# Tuning a minibinder against SixA

One arginine, rising from a strand, stands out in a site otherwise built from loops and helices. It belongs to our target, the bacterial phosphohistidine phosphatase SixA, which is paired here with an 83-residue helical minibinder. Every structure and binding outcome below is predicted by computation, and none is measured.

Target sequence: MQLFLMRHGEAGFNAQSDRDRTLTDVGRLHTVLMSNWLARSVSDFDLVLVSPYLRAQQTWQELSQHFSEPRKWLVADDLVPSGDPANVAALILAYAELYKADKVLVISHMPLLGYLVSELVAGVEPPLFATSGITLIDKHAEQASLMWQHAPHSIS

Starting binder: MSEELRKRVEKVIEKVLELKNSYDGEKLMEEQKKQMSGLDSKEIQEFERELFKLGKSLGIKEEKLPSAISDEDLELIKKNKKK

This is the structural model for those sequences.
């Protein structure tokens, strides 16, 4: 299974709450850059899990225009910034099994994403994610490896 | 968590409580940047985790807590970090 963990794009602060913050123009542009880059090697996702936060939903809306429709996509309430990494890891694996998903995209937030990488990959300290940044984890049975981590500035 | 890191988390929470009736995301981001200055990547992760834990224990709705660090903030934090 290939697990793509993505942080939402850059978001503004002109909102009534953190949950309602929306992508900036830069956040949209960075998401397009990452999507075009990823589309060179990935044609579609089998499963997409997205945070209920508006900026994550907008990141998915922007990214989805660059890929074929996934077999399944869901809003998952556990993908919030304070989500429990162990519960989220278990949820991702359970959904991947249920839908027989080989390529899974998760769009979420820091700090959850950093801790999620450490939960999935033994001995790895929680990495930082840039906005619109993507980490690929390759998981086979009980083994997982951090394959790469890229951000808008690292893909040129 | 170090006592210094705990005090920094508390400063951001105090700002959230100060702003609760008129959300001012720019002032809140400024306080978060100030308190995260000089932290390494592990300390940044711990700061954000403890911020949400403390906020929840005080009854602050998660949607009122700052949950994102901009790329500019991350670069400033990295530049101020001791090597």

Each mutation is made in the binder and compared with the working design, the best version so far.

## Y23F

Can this loop tyrosine spare its hydroxyl?

Result: Y23F is predicted to diminish binding sharply. Y23 rests against target Q16 and S17, whereas the mutant cannot be placed reliably on SixA. The hydroxyl may suit this polar patch better than a bare ring does.

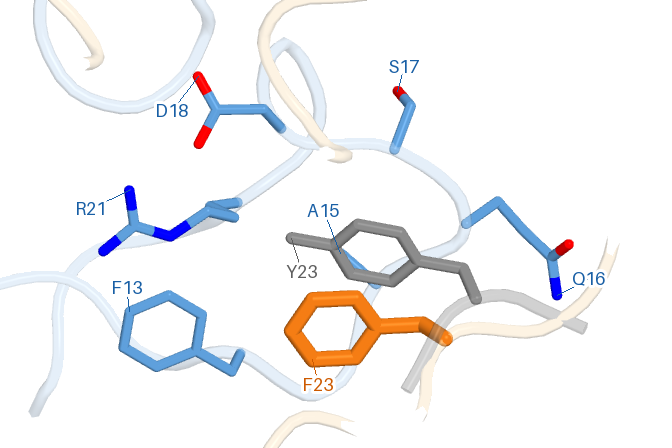
Y23F overlaid on the earlier pose, with the old side chain gray, the new one orange and target residues, including Q16 and S17, blue. Here and below, any dashes link polar atoms that lie close in one sampled model; the text goes by what most predictions agree on, which may be fewer bonds.

## E62M

What happens when a loop glutamate becomes methionine?

Result: E62M underperforms in silico. E62 hydrogen-bonds to both the backbone and the side chain of target S82. Methionine is a poor partner for such bonds, which may explain why the mutant's placement becomes uncertain.

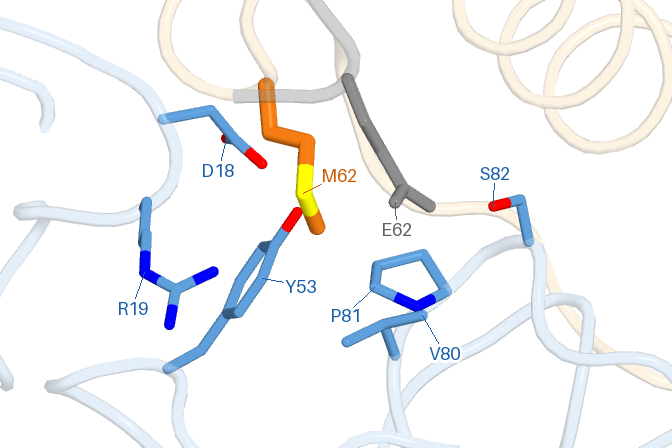
E62M overlaid on the earlier pose, near target P81 and S82.

## M29I

Will isoleucine serve in place of methionine in helix 2?

Result: M29I is expected to be a much weaker binder. M29 lies against target F13, and no dependable complex emerges after the swap. A flexible chain probably fits the ring better than a shorter, branched one.

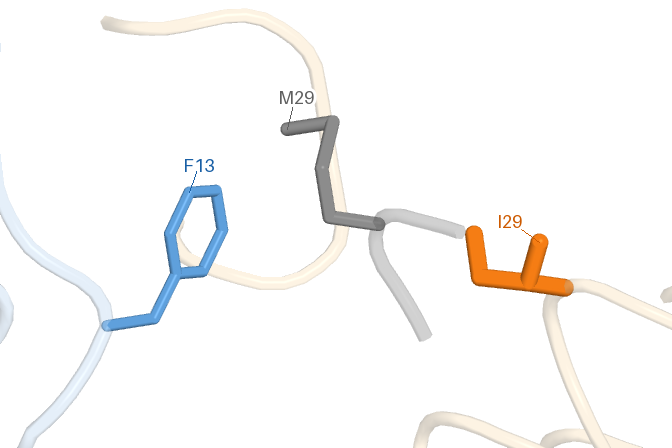
M29I overlaid on the earlier pose, beside target F13.

## S67I

How does a larger, nonpolar side chain fare at this loop position?

Result: S67I comes out far behind in the prediction. S67 hydrogen-bonds to target D18 and R55 and touches P81, while the mutant has no clear docking position. Isoleucine likely crowds these charged residues without offering them a hydroxyl.

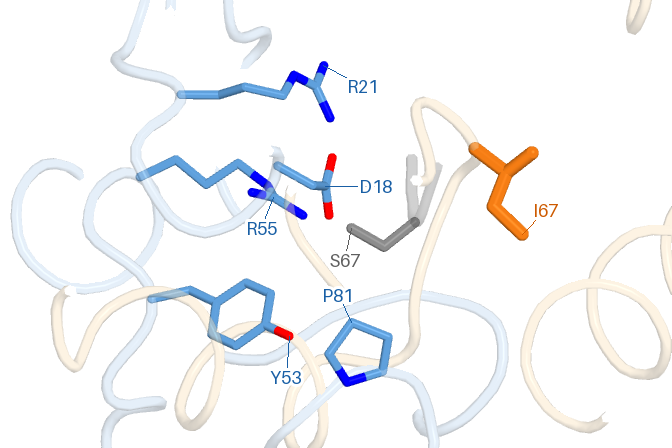
S67I overlaid on the earlier pose, among target D18, R55 and P81.

## I44F

What does an aromatic ring do here in helix 3?

Result: I44F is predicted to be very harmful. I44 makes a hydrophobic contact with target L128, but with phenylalanine the binder's position is unresolved. Both side chains are nonpolar, so size or shape is the likelier problem.

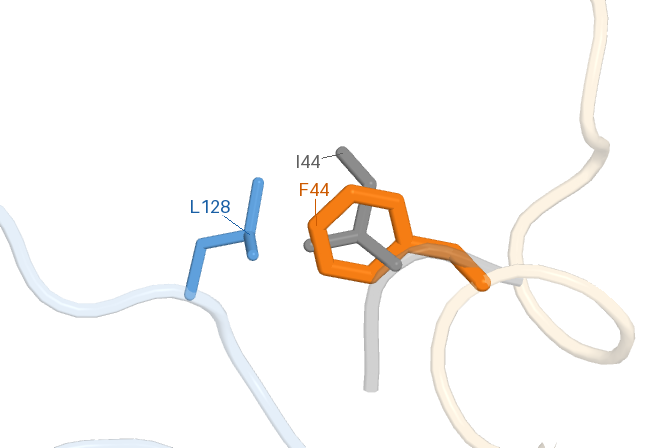
I44F overlaid on the earlier pose, beside target L128.

## E48D

Does the length of this helix 3 acid matter?

Result: E48D is predicted to be harmless, with no clear benefit. Aspartate touches target P111 as glutamate does, and binder A68 gains a contact with target M110. The two acids seem interchangeable here, and the working design keeps E48.

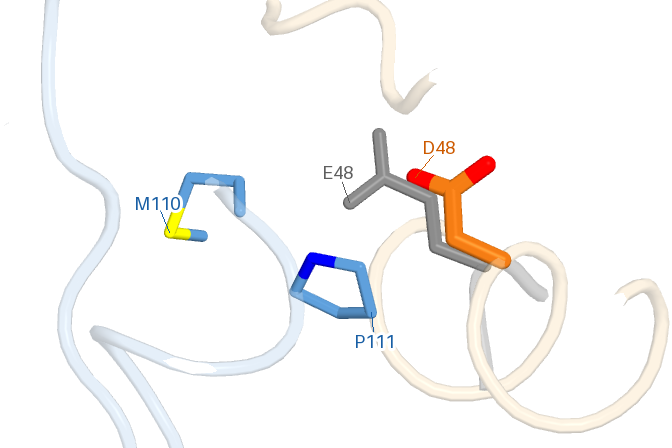
E48D beside target M110 and P111.

## S41D

What if a serine in helix 3 gives way to an acid?

Result: S41D underperforms badly in silico. S41 sits against target L128, and the mutant finds no convincing fit. Holding a charge beside leucine is plausibly costly, since nothing there replaces the water it sheds.

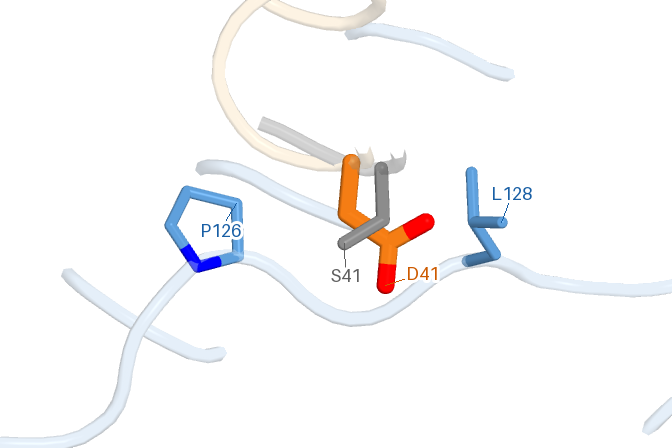
S41D overlaid on the earlier pose, near target P126 and L128.

## E48M

How does methionine compare with glutamate in helix 3?

Result: E48M is predicted to boost binding greatly, and it enters the working design. Where E48 touches target P111, M48 reaches both M110 and P111. A flexible, uncharged chain probably suits this hydrophobic pair better than either acid. Elsewhere, binder E26 meets target F13, while binder Q45 loses a backbone hydrogen bond to target Y115.

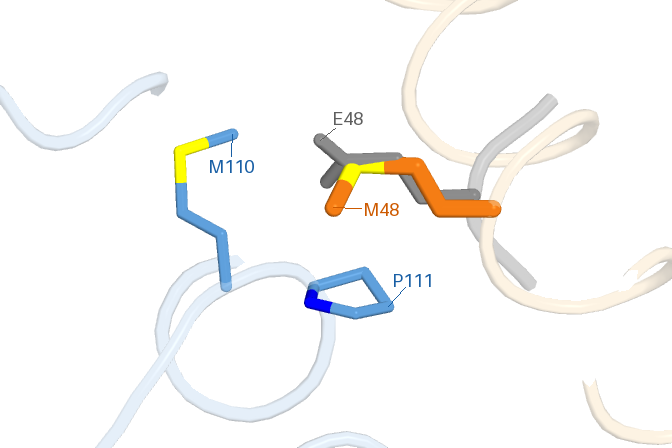
E48M beside target M110 and P111.

## Y23F on the E48M background

With M48 in place, is the loop tyrosine's hydroxyl dispensable?

Result: Y23F comes out behind in the prediction. Either ring contacts target Q16, S17 and D18, but the mutant loses the contact between binder E26 and target F13. Packing at position 23 does not itself explain the drop.

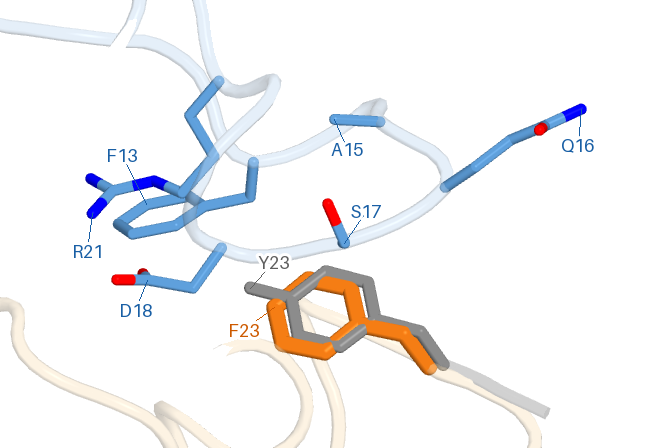
Y23F near target F13, Q16, S17 and D18.

## R49Y

Can tyrosine stand in for this helix 3 arginine?

Result: R49Y is expected to be a weaker binder. R49 lies against target P111 and Y115, whereas tyrosine only grazes them. The rigid ring may be unable to follow the surface as arginine's long chain does.

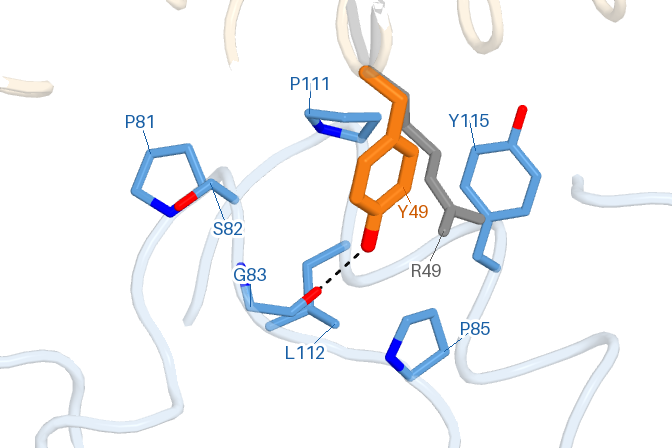
R49Y near target P111 and Y115.

## K42I

What follows when a helix 3 lysine at the interface's edge becomes isoleucine?

Result: K42I is predicted to diminish binding severely. K42 only brushes target Y115, yet the mutant cannot be docked with confidence. The contacts do not account for this, though lost charge or branching within the helix might.

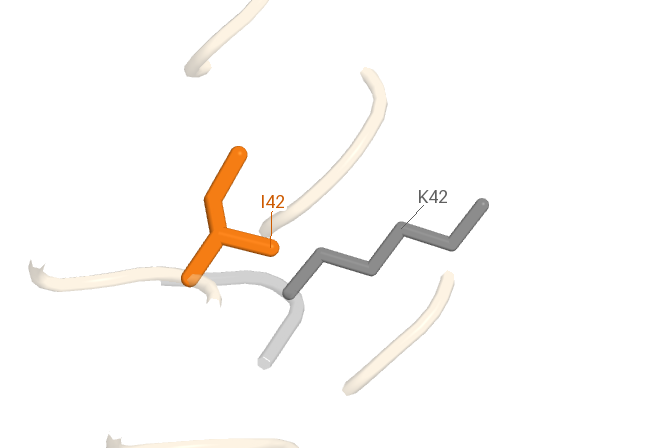
K42I overlaid on the earlier pose, with no target residue close enough to draw.

## R49W

How does tryptophan's broad ring fare at position 49?

Result: R49W underperforms in silico. It keeps arginine's contacts with target P111 and Y115 and adds S82 and P85, so wider contact is no guarantee of improvement. Since both aromatic replacements fall behind, arginine's charge or flexibility may be what counts.

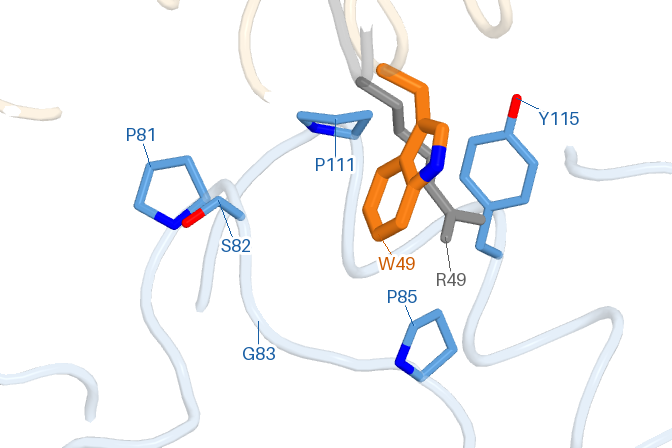
R49W among target S82, P85, P111 and Y115.

## D71E

What does an extra methylene do to this helix 4 acid?

Result: D71E is predicted to be very harmful. D71 touches target A130 and hydrogen-bonds to the backbone and side chain of T131. Glutamate gives up these contacts and approaches the like charge of target E10, suggesting that it overshoots a closely spaced polar site. Binder E26 and R49 also lose touch with target F13 and P111, respectively.

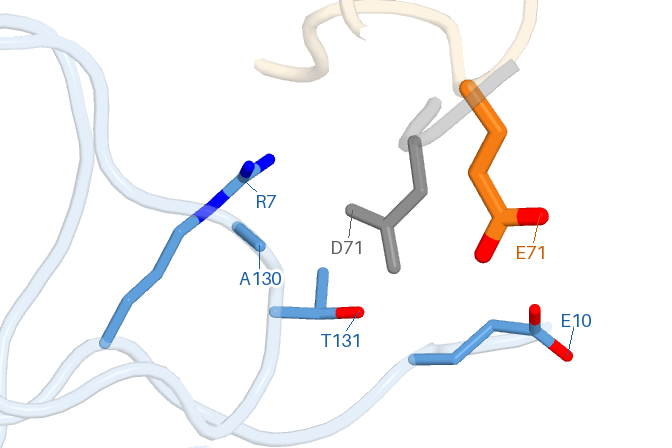
D71E among target R7, E10, A130 and T131.

## I69P

What comes of a proline in the loop before helix 4?

Result: I69P outperforms in silico and joins E48M in the working design. The backbone hydrogen bond from position 69 to target R7 persists while its neighbours adjust. Binder S67 gains a hydrogen bond to target R21, binder A68 meets target M110, and binder D71 forms a salt bridge with target R7.

In exchange, binder S67 and L74 lose their packing against target P81 and L128, respectively. Proline restricts the backbone and may hold this loop in a shape that favors the new contacts.

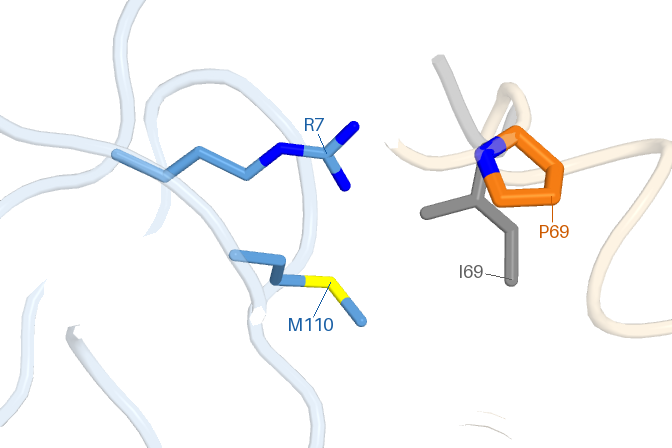
I69P near target R7 and M110.

## Y23F on the E48M/I69P background

Does phenylalanine suit position 23 now that P69 is present?

Result: Y23F is again expected to be a weaker binder. Contacts with target Q16, S17 and D18 are unchanged, leaving the cause unclear. Still, a loss on every background suggests that the hydroxyl contributes.

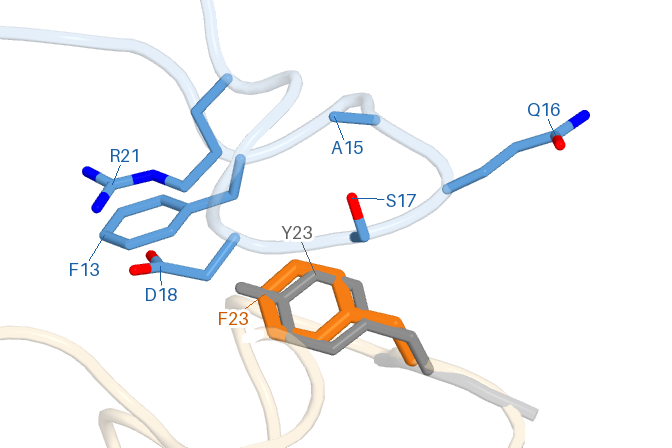
Y23F beside target Q16, S17 and D18.

## A68L

What if a loop alanine facing a methionine grows into leucine?

Result: A68L is predicted to diminish binding. Leucine touches target M110 as alanine does, but binder M48 loses its own contact there. The hydrogen bonds from binder S67 to target D18 and from the binder's P69 backbone to target R7 also disappear. The extra bulk probably displaces the loop.

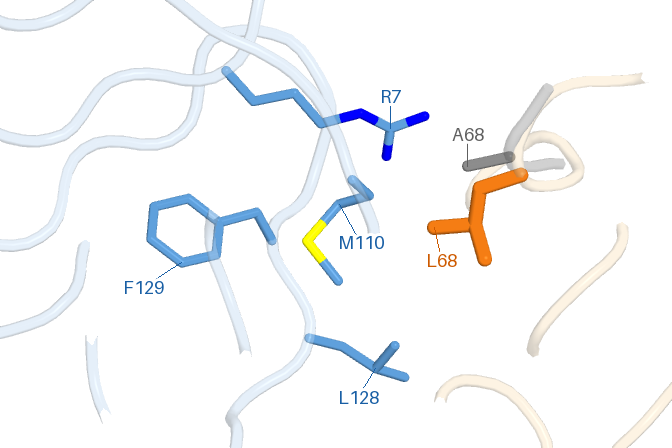
A68L among target R7, M110, L128 and F129.

## K42R

Does it matter which positive residue occupies position 42?

Result: K42R comes out ahead in the prediction and is carried into the working design. Lysine skims target Y115, while arginine lightly touches both Y115 and E125. Attraction to the acidic E125 is plausible and fits isoleucine's poor showing, but such faint contacts cannot settle the reason.

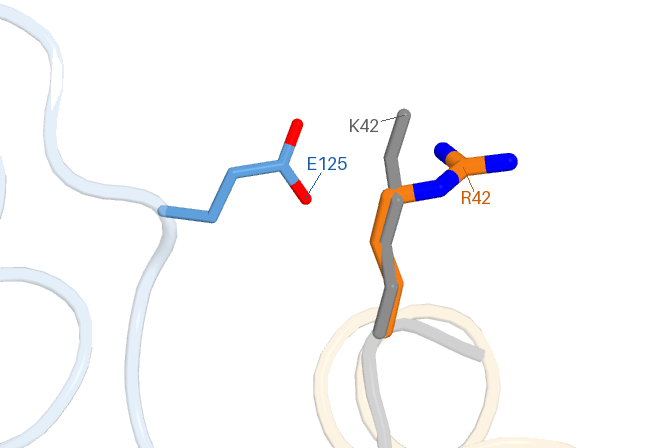
K42R near target E125.

## E63K

What happens when this loop glutamate's charge is reversed?

Result: E63K is expected to be a far weaker binder. E63 rests on target S17 and shares a backbone-to-backbone hydrogen bond with D18, whereas the mutant has no reliable placement. Lysine could make the same backbone bond, so repulsion from nearby target R19 is a possible cause.

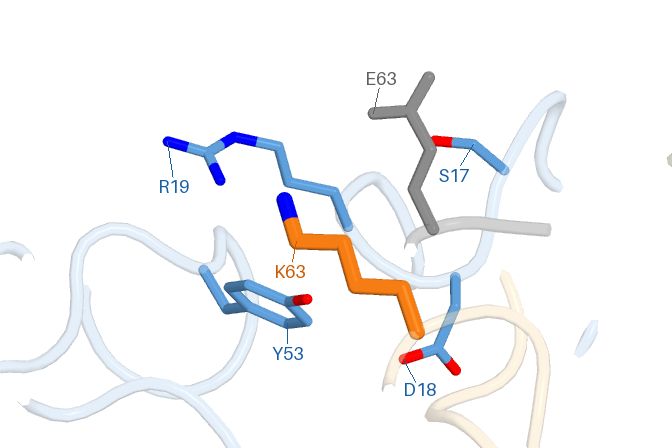
E63K overlaid on the earlier pose, near target S17, D18 and R19.

## What SixA wants from a binder

The best design overall is K42R/E48M/I69P, predicted to bind far better than the starting binder.

Final sequence: MSEELRKRVEKVIEKVLELKNSYDGEKLMEEQKKQMSGLDSREIQEFMRELFKLGKSLGIKEEKLPSAPSDEDLELIKKNKKK

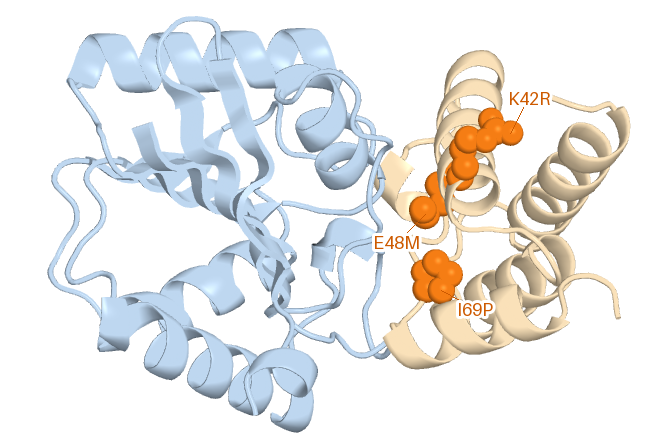
The final complex, with SixA pale blue, the binder pale orange and the K42R/E48M/I69P side chains as orange spheres.

Along helix 3, the predictions favor well-fitted nonpolar contact. Binder M48 covers target M110 and P111, supported by binder F52 against target P81, S82 and P111. Arginine is the preferred residue among those tried at binder positions 42 and 49, near target Y115. Earlier in the binder, tyrosine is favored at 23, beside the target's Q16 to D18 stretch, and methionine at 29, against target F13.

On the polar side, the predictions favor precise spacing. Binder E62 bonds to target S82, binder E63 and S67 to target D18, and the binder's short D71 to target R7 and T131. A small A68 and a rigid P69 appear to support that arrangement.

The predictions argue against extra bulk at binder positions 44, 67 and 68, aromatic rings at 49, isoleucine at 29 or 42, and an acid at 41 beside target L128. They also favor keeping the acids at 62 and 63, and avoiding a longer one at 71 that strays toward target E10.